Stepwise changes to a minibinder against bleomycin resistance protein

The target was bleomycin resistance protein from Rhodobacterales.

Target sequence: MAPISFLETAPIFRSYDEAKARDFYIDWLGFEVSFEHRFAPELPLYMGVQRAGFVLHLSEHHGDATPGSTAFVRMTGIEDFHDEILARPNRNNRPGLDRMPWGLQVEVTDPFGNRIRFCE

Starting binder sequence: GKKYKLDVEVVNMELKSKIEGEDYIDLSFKNSSATIRIDLNADPDKFLLIARYGDKETYTTVNKKALPNRVMVLIRLPDGETVTEFLKLLEQ

The predicted pose of the binder on its target:
């Protein structure tokens, strides 16, 4: 019997709109697409996105995720990250860089109600 | 096109065969009649993974820029099975 090994973790966030997901995660947050999967062109998209070791899946499938999920992401370089995303245009997002008891935090909310708390 | 050395690790199924050609990798499985062809050069920016079962096909793309980092790919095969693969670009 092989030993227990956890190979990779990928939270699954509910997505409702491919174009909005790309605008938020790719164009604004600077993630890159790792893979995209559909059974057919008209069927729901399942998309992997990643940046600097943070792996996230975005699913249009009804049963894969509940909307309004939150991920906490411990990181380094948060001041540079904050400067980077503020320099990119985004009509709906101007997050602060806030001192919390657990560190400096940037919280973003995607178009579907999911949140990511980036914290250093 | 460009020649790629791609490591493919299939996690939740047992491979029956892995056949590598100049521009493709063909995968078959012991517990599924579906097959996957990884087309290495159909798109300059993406690997195209074509899963086939009878006359059904599904498509998955993997962004070449996401490699050489290891990429986890979840594929629902057209026979209803699900395959998890880890893809990694091998360096010289």
């Amino acid at each position: 019997m092989a030993p227990i090994s956890f190979l990779e973790t990928a939270p699954i966030f509910r997505s409702y709109d491919e174009a909005k997901a790309r605008d938020f995660y790719i164009d604004w947050l600077g993630f890159e697409v790792s893979f995209e999967h559909r059974f057919a062109p008209e069927l729901p998209l399942y998309m992997g996105v990643q940046r600097a070791g943070f792996v996230l899946h975005l699913s249009e499938h009804h049963g894969d995720a509940t909307p309004g999920s939150t991920a906490f992401v411990r990181m380094t370089g948060i001041e540079d990250f904050h400067d980077e995303i503020l320099a990119r245009p985004n009509r709906n997002n101007r997050p602060g860089l806030d001192r919390m008891p657990w560190g400096l935090q940037v919280e973003v909310t995607d178009p579907f109600g999911n949140r990511i708390r980036f914290c250093e | 096109g460009k020649k790629y050395k791609l490591d493919v690790e299939v996690v939740n199924m047992e491979l029956k065969s892995k056949i590598e050609g100049e521009d493709y990798i063909d995968l078959s499985f012991k517990n599924s009649s579906a097959t996957i062809r990884i087309d290495l050069n159909a798109d300059p920016d993406k690997f195209l993974l074509i899963a086939r079962y009878g006359d059904k096909e599904t498509y998955t793309t993997v962004n070449k820029k996401a490699l050489p980092n290891r990429v986890m790919v979840l594929i629902r095969l057209p026979d209803g099975e699900t395959v998890t693969e880890f893809l990694k670009l091998l360096e010289q």

All structures and binding outcomes described here were predicted by computation, and none was measured.

The first step applied V62Y to the starting design, the current lead at the outset, and the variant ranked far lower. V62, in binder strand 6, had only grazed target S34 and F35, and with tyrosine no reliable binding pose was predicted. The position may have lacked room for an aromatic ring.

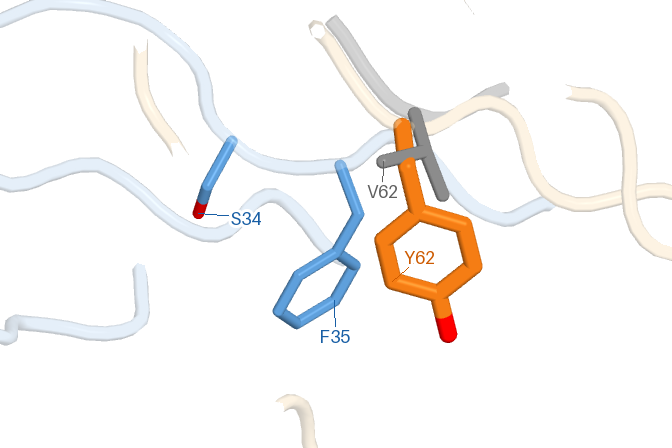
V62Y beside target S34 and F35, with the old side chain in gray, the new one in orange and target residues in blue. Only one of the repeated predictions is pictured each time, with dashes for its possible hydrogen bonds; the discussion ignores those that don't recur across predictions.

V11T, in a binder loop, ranked lower than the current lead. Valine had rested against target L7, whereas the threonine variant could not be placed with confidence. The two side chains are similar in shape, so the likely cost was a polar hydroxyl at a hydrophobic contact.

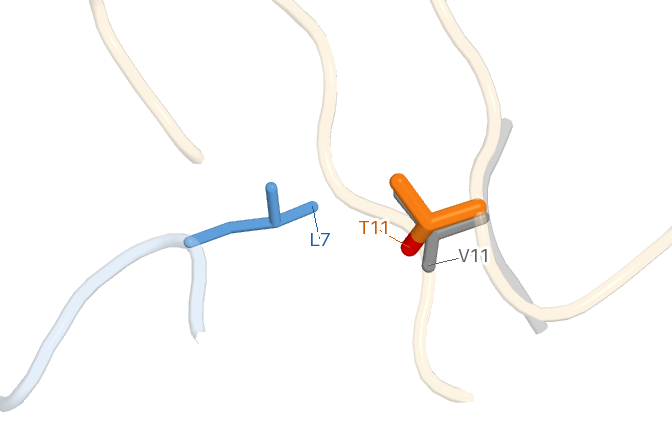
V11T and target L7.

With A66P in helix 1, the binder ranked lower. Alanine had sat against target S34, and proline left the pose uncertain. Proline restricts the backbone and lacks an amide hydrogen, which may have distorted this part of the helix.

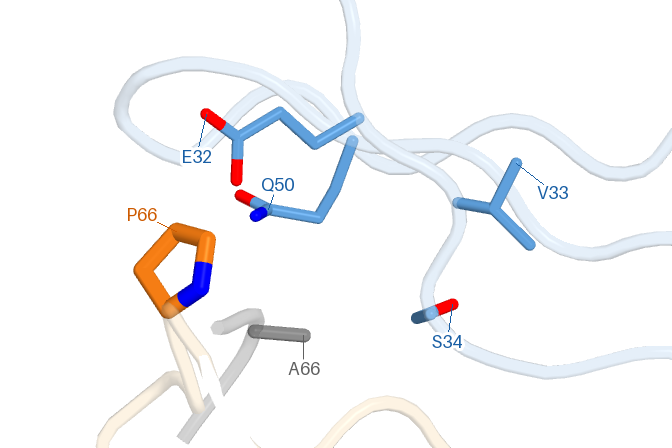
A66P with target E32, V33, S34 and Q50.

The next change, V73M in binder strand 7, ranked lower. V73 had lain against the ring of target F35, and no dependable complex emerged with methionine. A compact, beta-branched side chain probably suited both the strand and this contact better than a long, flexible one.

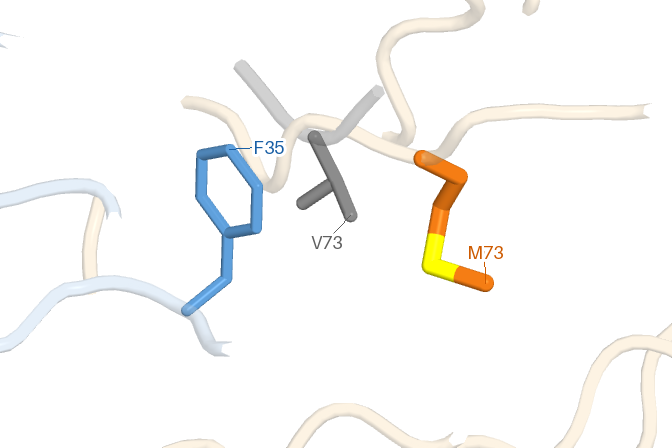
V73M laid onto the earlier design's pose, beside target F35.

R76Q, in the same strand, ranked far lower. Arginine had formed a salt bridge with target D64, contacted target H37 and F39, and hydrogen-bonded to H37 through its backbone. The glutamine variant had no well-defined pose, suggesting that the charge or reach of arginine mattered.

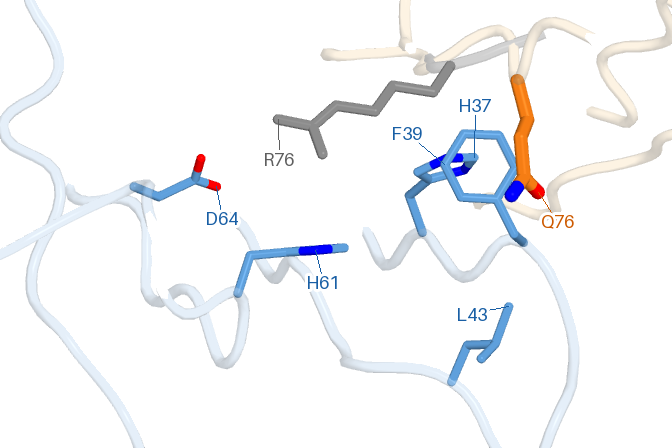
R76Q laid onto the earlier design's pose, with target H37, F39, H61 and D64.

The design carrying V71K ranked lower. V71, in binder strand 7, had been in contact with target S34, but with lysine the placement of the binder became unclear. A long, charged side chain may have been hard to accommodate there.

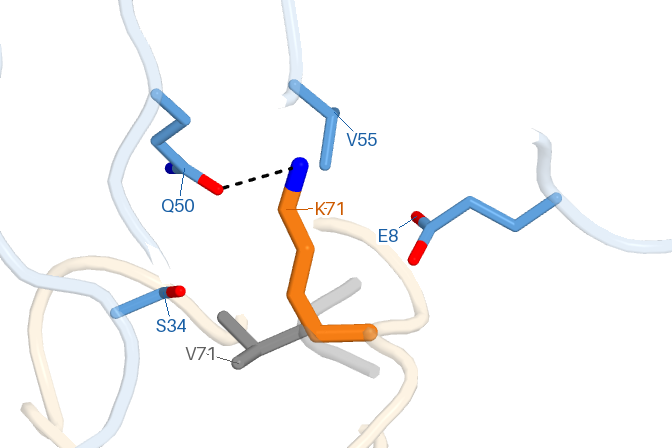
V71K with target E8, S34, Q50 and V55.

V62S ranked far below the current lead. As with tyrosine, valine's light touch on target S34 and F35 gave way to an unreliable pose. Because a larger and a smaller residue both fared poorly, valine may have served mainly to keep binder strand 6 in shape.

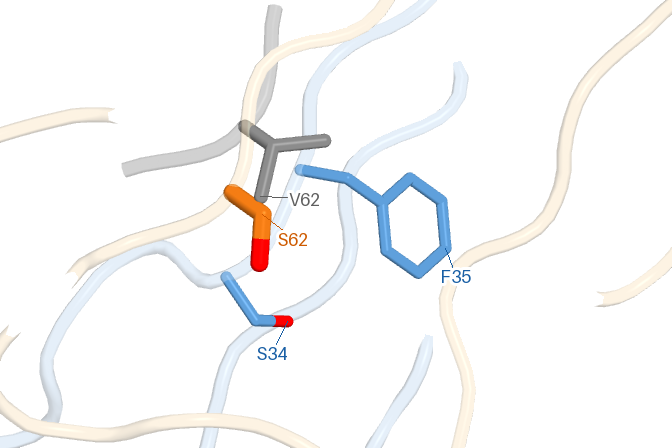
V62S beside target S34 and F35.

P68K, in binder helix 1, ranked far higher and became the current lead. Neither proline nor lysine touched the target consistently. Elsewhere, binder L74 gained contacts with target F35 and H57, binder V71 eased away from target S34, and binder R70 lost its salt bridge with target E8 and its hydrogen bond to the target L7 backbone. The benefit was probably indirect, perhaps from relieving the backbone constraint of proline.

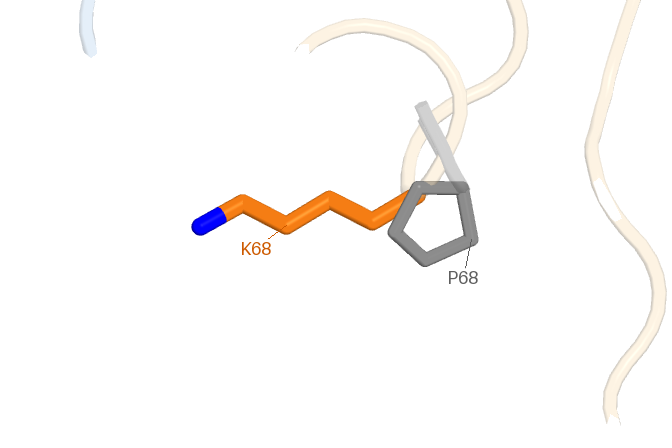
P68K, with no target residue near enough to be drawn.

Added to the design with K68, A66N ranked far lower. Alanine had still been seated on target S34, and the asparagine variant yielded no trustworthy pose. Asparagine is more polar than alanine and less favorable in helices, and either property could have contributed.

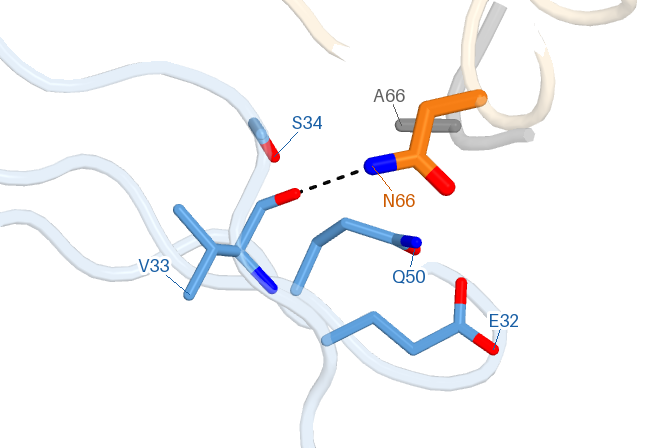
A66N with target E32, V33, S34 and Q50.

M72S, in binder strand 7, gave a design that ranked far lower. Methionine had leaned on target E8, and serine made a hydrogen bond to that residue instead. The bond apparently did not compensate for the nonpolar surface lost with the longer side chain.

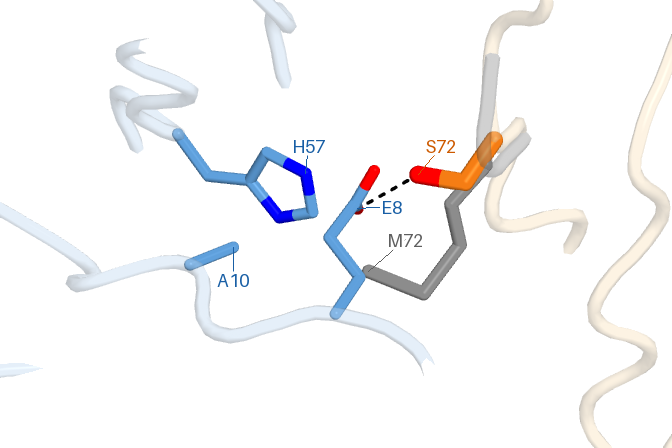
M72S with target E8, A10 and H57.

In the next step, A66F ranked lower. Phenylalanine extended alanine's contact with target S34 to E32 and Q50, and other gains included a salt bridge between binder K65 and target E32. However, the salt bridge from binder K46 to target E36 was lost, as were the hydrogen bond from the binder Y59 backbone to target H37 and the contact of binder L74 with target F35. The ring seemed to add local contacts at the price of shifting the rest of the interface.

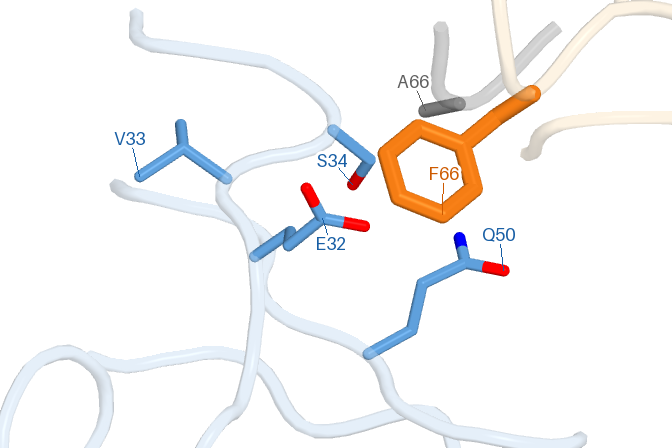
A66F with target E32, V33, S34 and Q50.

V71S ranked far lower. In the current lead, valine only brushed target S34 and Q50, whereas in the variant both serine and the binder A66 backbone hydrogen-bonded to Q50. Taken with V71K, this suggested that a nonpolar, strand-favoring residue was worth more here than additional polar bonds.

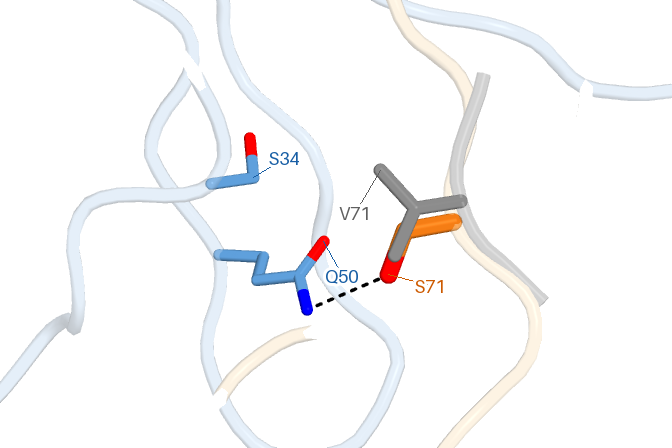
V71S beside target S34 and Q50.

With T58S in strand 6, the binder ranked far higher, and this design, which kept K68, became the current lead. Threonine had contacted target F39, and serine retained that contact while also touching and hydrogen-bonding to target H37. Binder R76 gained a backbone hydrogen bond to H37, along with contact and a hydrogen bond with target H61. Binder Y59 and T60 gave up their hydrogen bonds to H37, and binder L74 left target F35. Removing a methyl group while keeping the hydroxyl may have let the binder settle more favorably around H37.

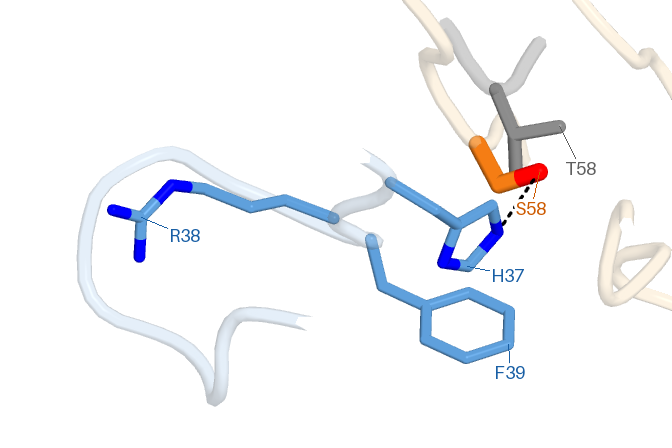
T58S with target H37, R38 and F39.

T60H, further along that strand, ranked far lower. Threonine had rested on target F35, while histidine contacted and hydrogen-bonded to target H37. The binder Y59 backbone regained its bond to H37 but lost its pairing with the backbone of target R38, and binder S58 lost its hold on H37. The larger residue appeared to displace S58 and loosen the pairing between the chains.

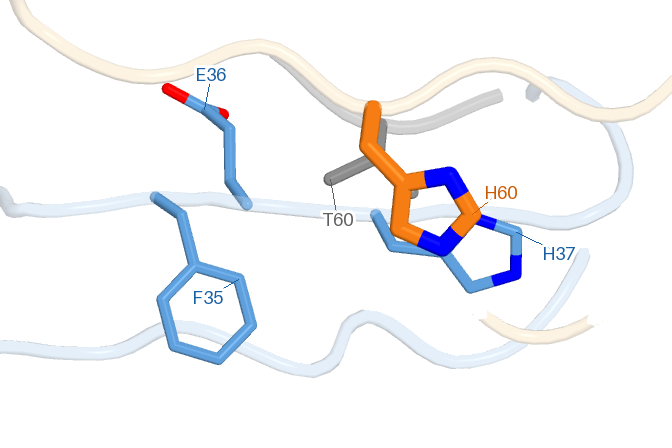
T60H with target F35, E36 and H37.

The charge reversal R76E ranked lower. Glutamate preserved the contacts with target H37 and F39 and the backbone hydrogen bond to H37, but not the salt bridge with target D64 or the interactions with target H61. Binder T60 also replaced S58 at H37. Both changes at position 76 were consistent with a preference for positive charge near D64, although the contacts did not explain why glutamine had cost more in the starting design.

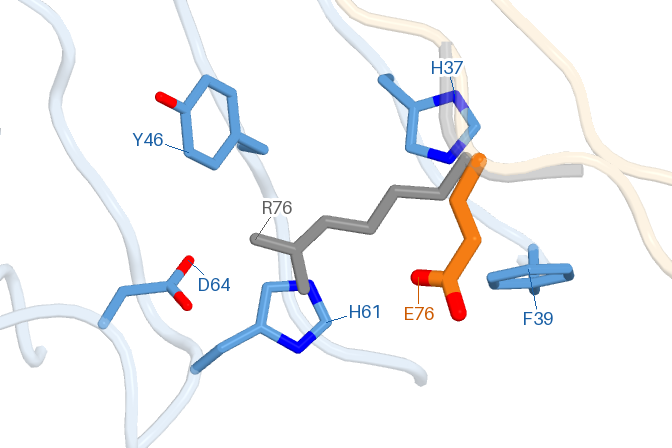
R76E with target H37, F39, Y46, H61 and D64.

N63L, in binder strand 6, ranked far below the current lead. Asparagine had hydrogen-bonded to the backbone of target V33, while touching target S34 and pairing with it backbone to backbone. No convincing pose was found with leucine, plausibly because its side chain, though similar in size, cannot form hydrogen bonds.

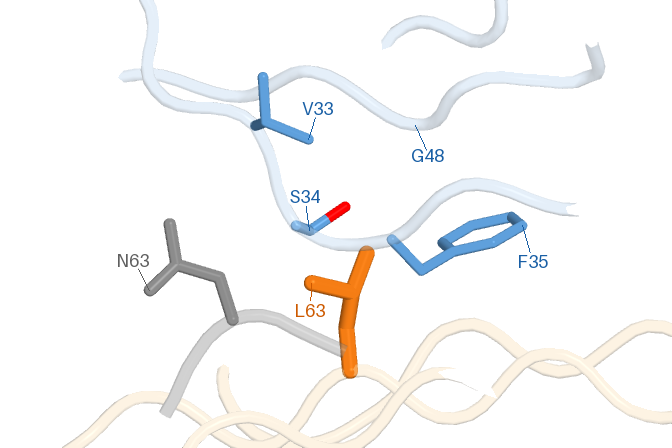
N63L laid onto the earlier design's pose, with target V33, S34, F35 and G48.

T84I, in binder strand 8, ranked far lower. Neither residue made a lasting contact with the target. Elsewhere, binder T60 took the place of S58 against target H37, and binder L74 exchanged target H57 for F35. These shifts pointed to an indirect effect but did not account for its size.

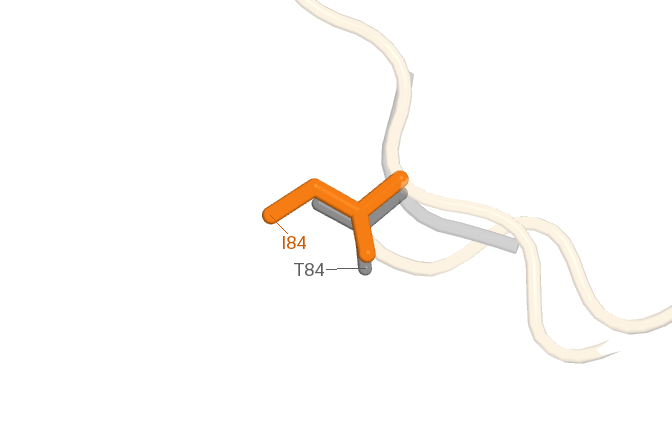
T84I, with no target residue near enough to be drawn.

The best design overall carried P68K and T58S. It ranked far higher than the starting design, and its interface was predicted with confidence.

Final binder sequence: GKKYKLDVEVVNMELKSKIEGEDYIDLSFKNSSATIRIDLNADPDKFLLIARYGDKESYTTVNKKALKNRVMVLIRLPDGETVTEFLKLLEQ

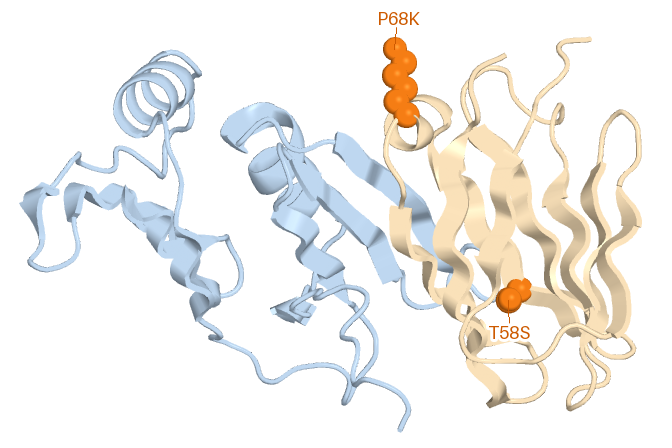
The final complex, with the target in pale blue, the binder in pale orange and the side chains that differ from the start as orange spheres.

Overall, the predictions favored a binder that paired with a target strand, joining the backbones of binder Y59, T61 and N63 to those of target R38, E36 and S34. Along that binder strand, they preferred a small hydroxyl side chain at 58 for target H37, threonine at 60, valine at 62 and a hydrogen-bonding asparagine at 63. Positive charges at binder R76 and K46 met target D64 and E36, although K46 was never varied. Nonpolar side chains completed the interface, with binder V11 and F86 on target L7, binder M72 and F86 on target E8, binder V73 on target F35, and binder L74 on target Y46 and H57.

In the binder helix, the predictions favored alanine at 66 and lysine over proline at 68. They weighed against polar or bulkier replacements for the interface valines, a short polar residue at 72, loss of the positive charge at 76, and isoleucine at 84. A new hydrogen bond or a broader contact was not sufficient to improve predicted binding, and positions without direct target contact could move the ranking strongly in either direction.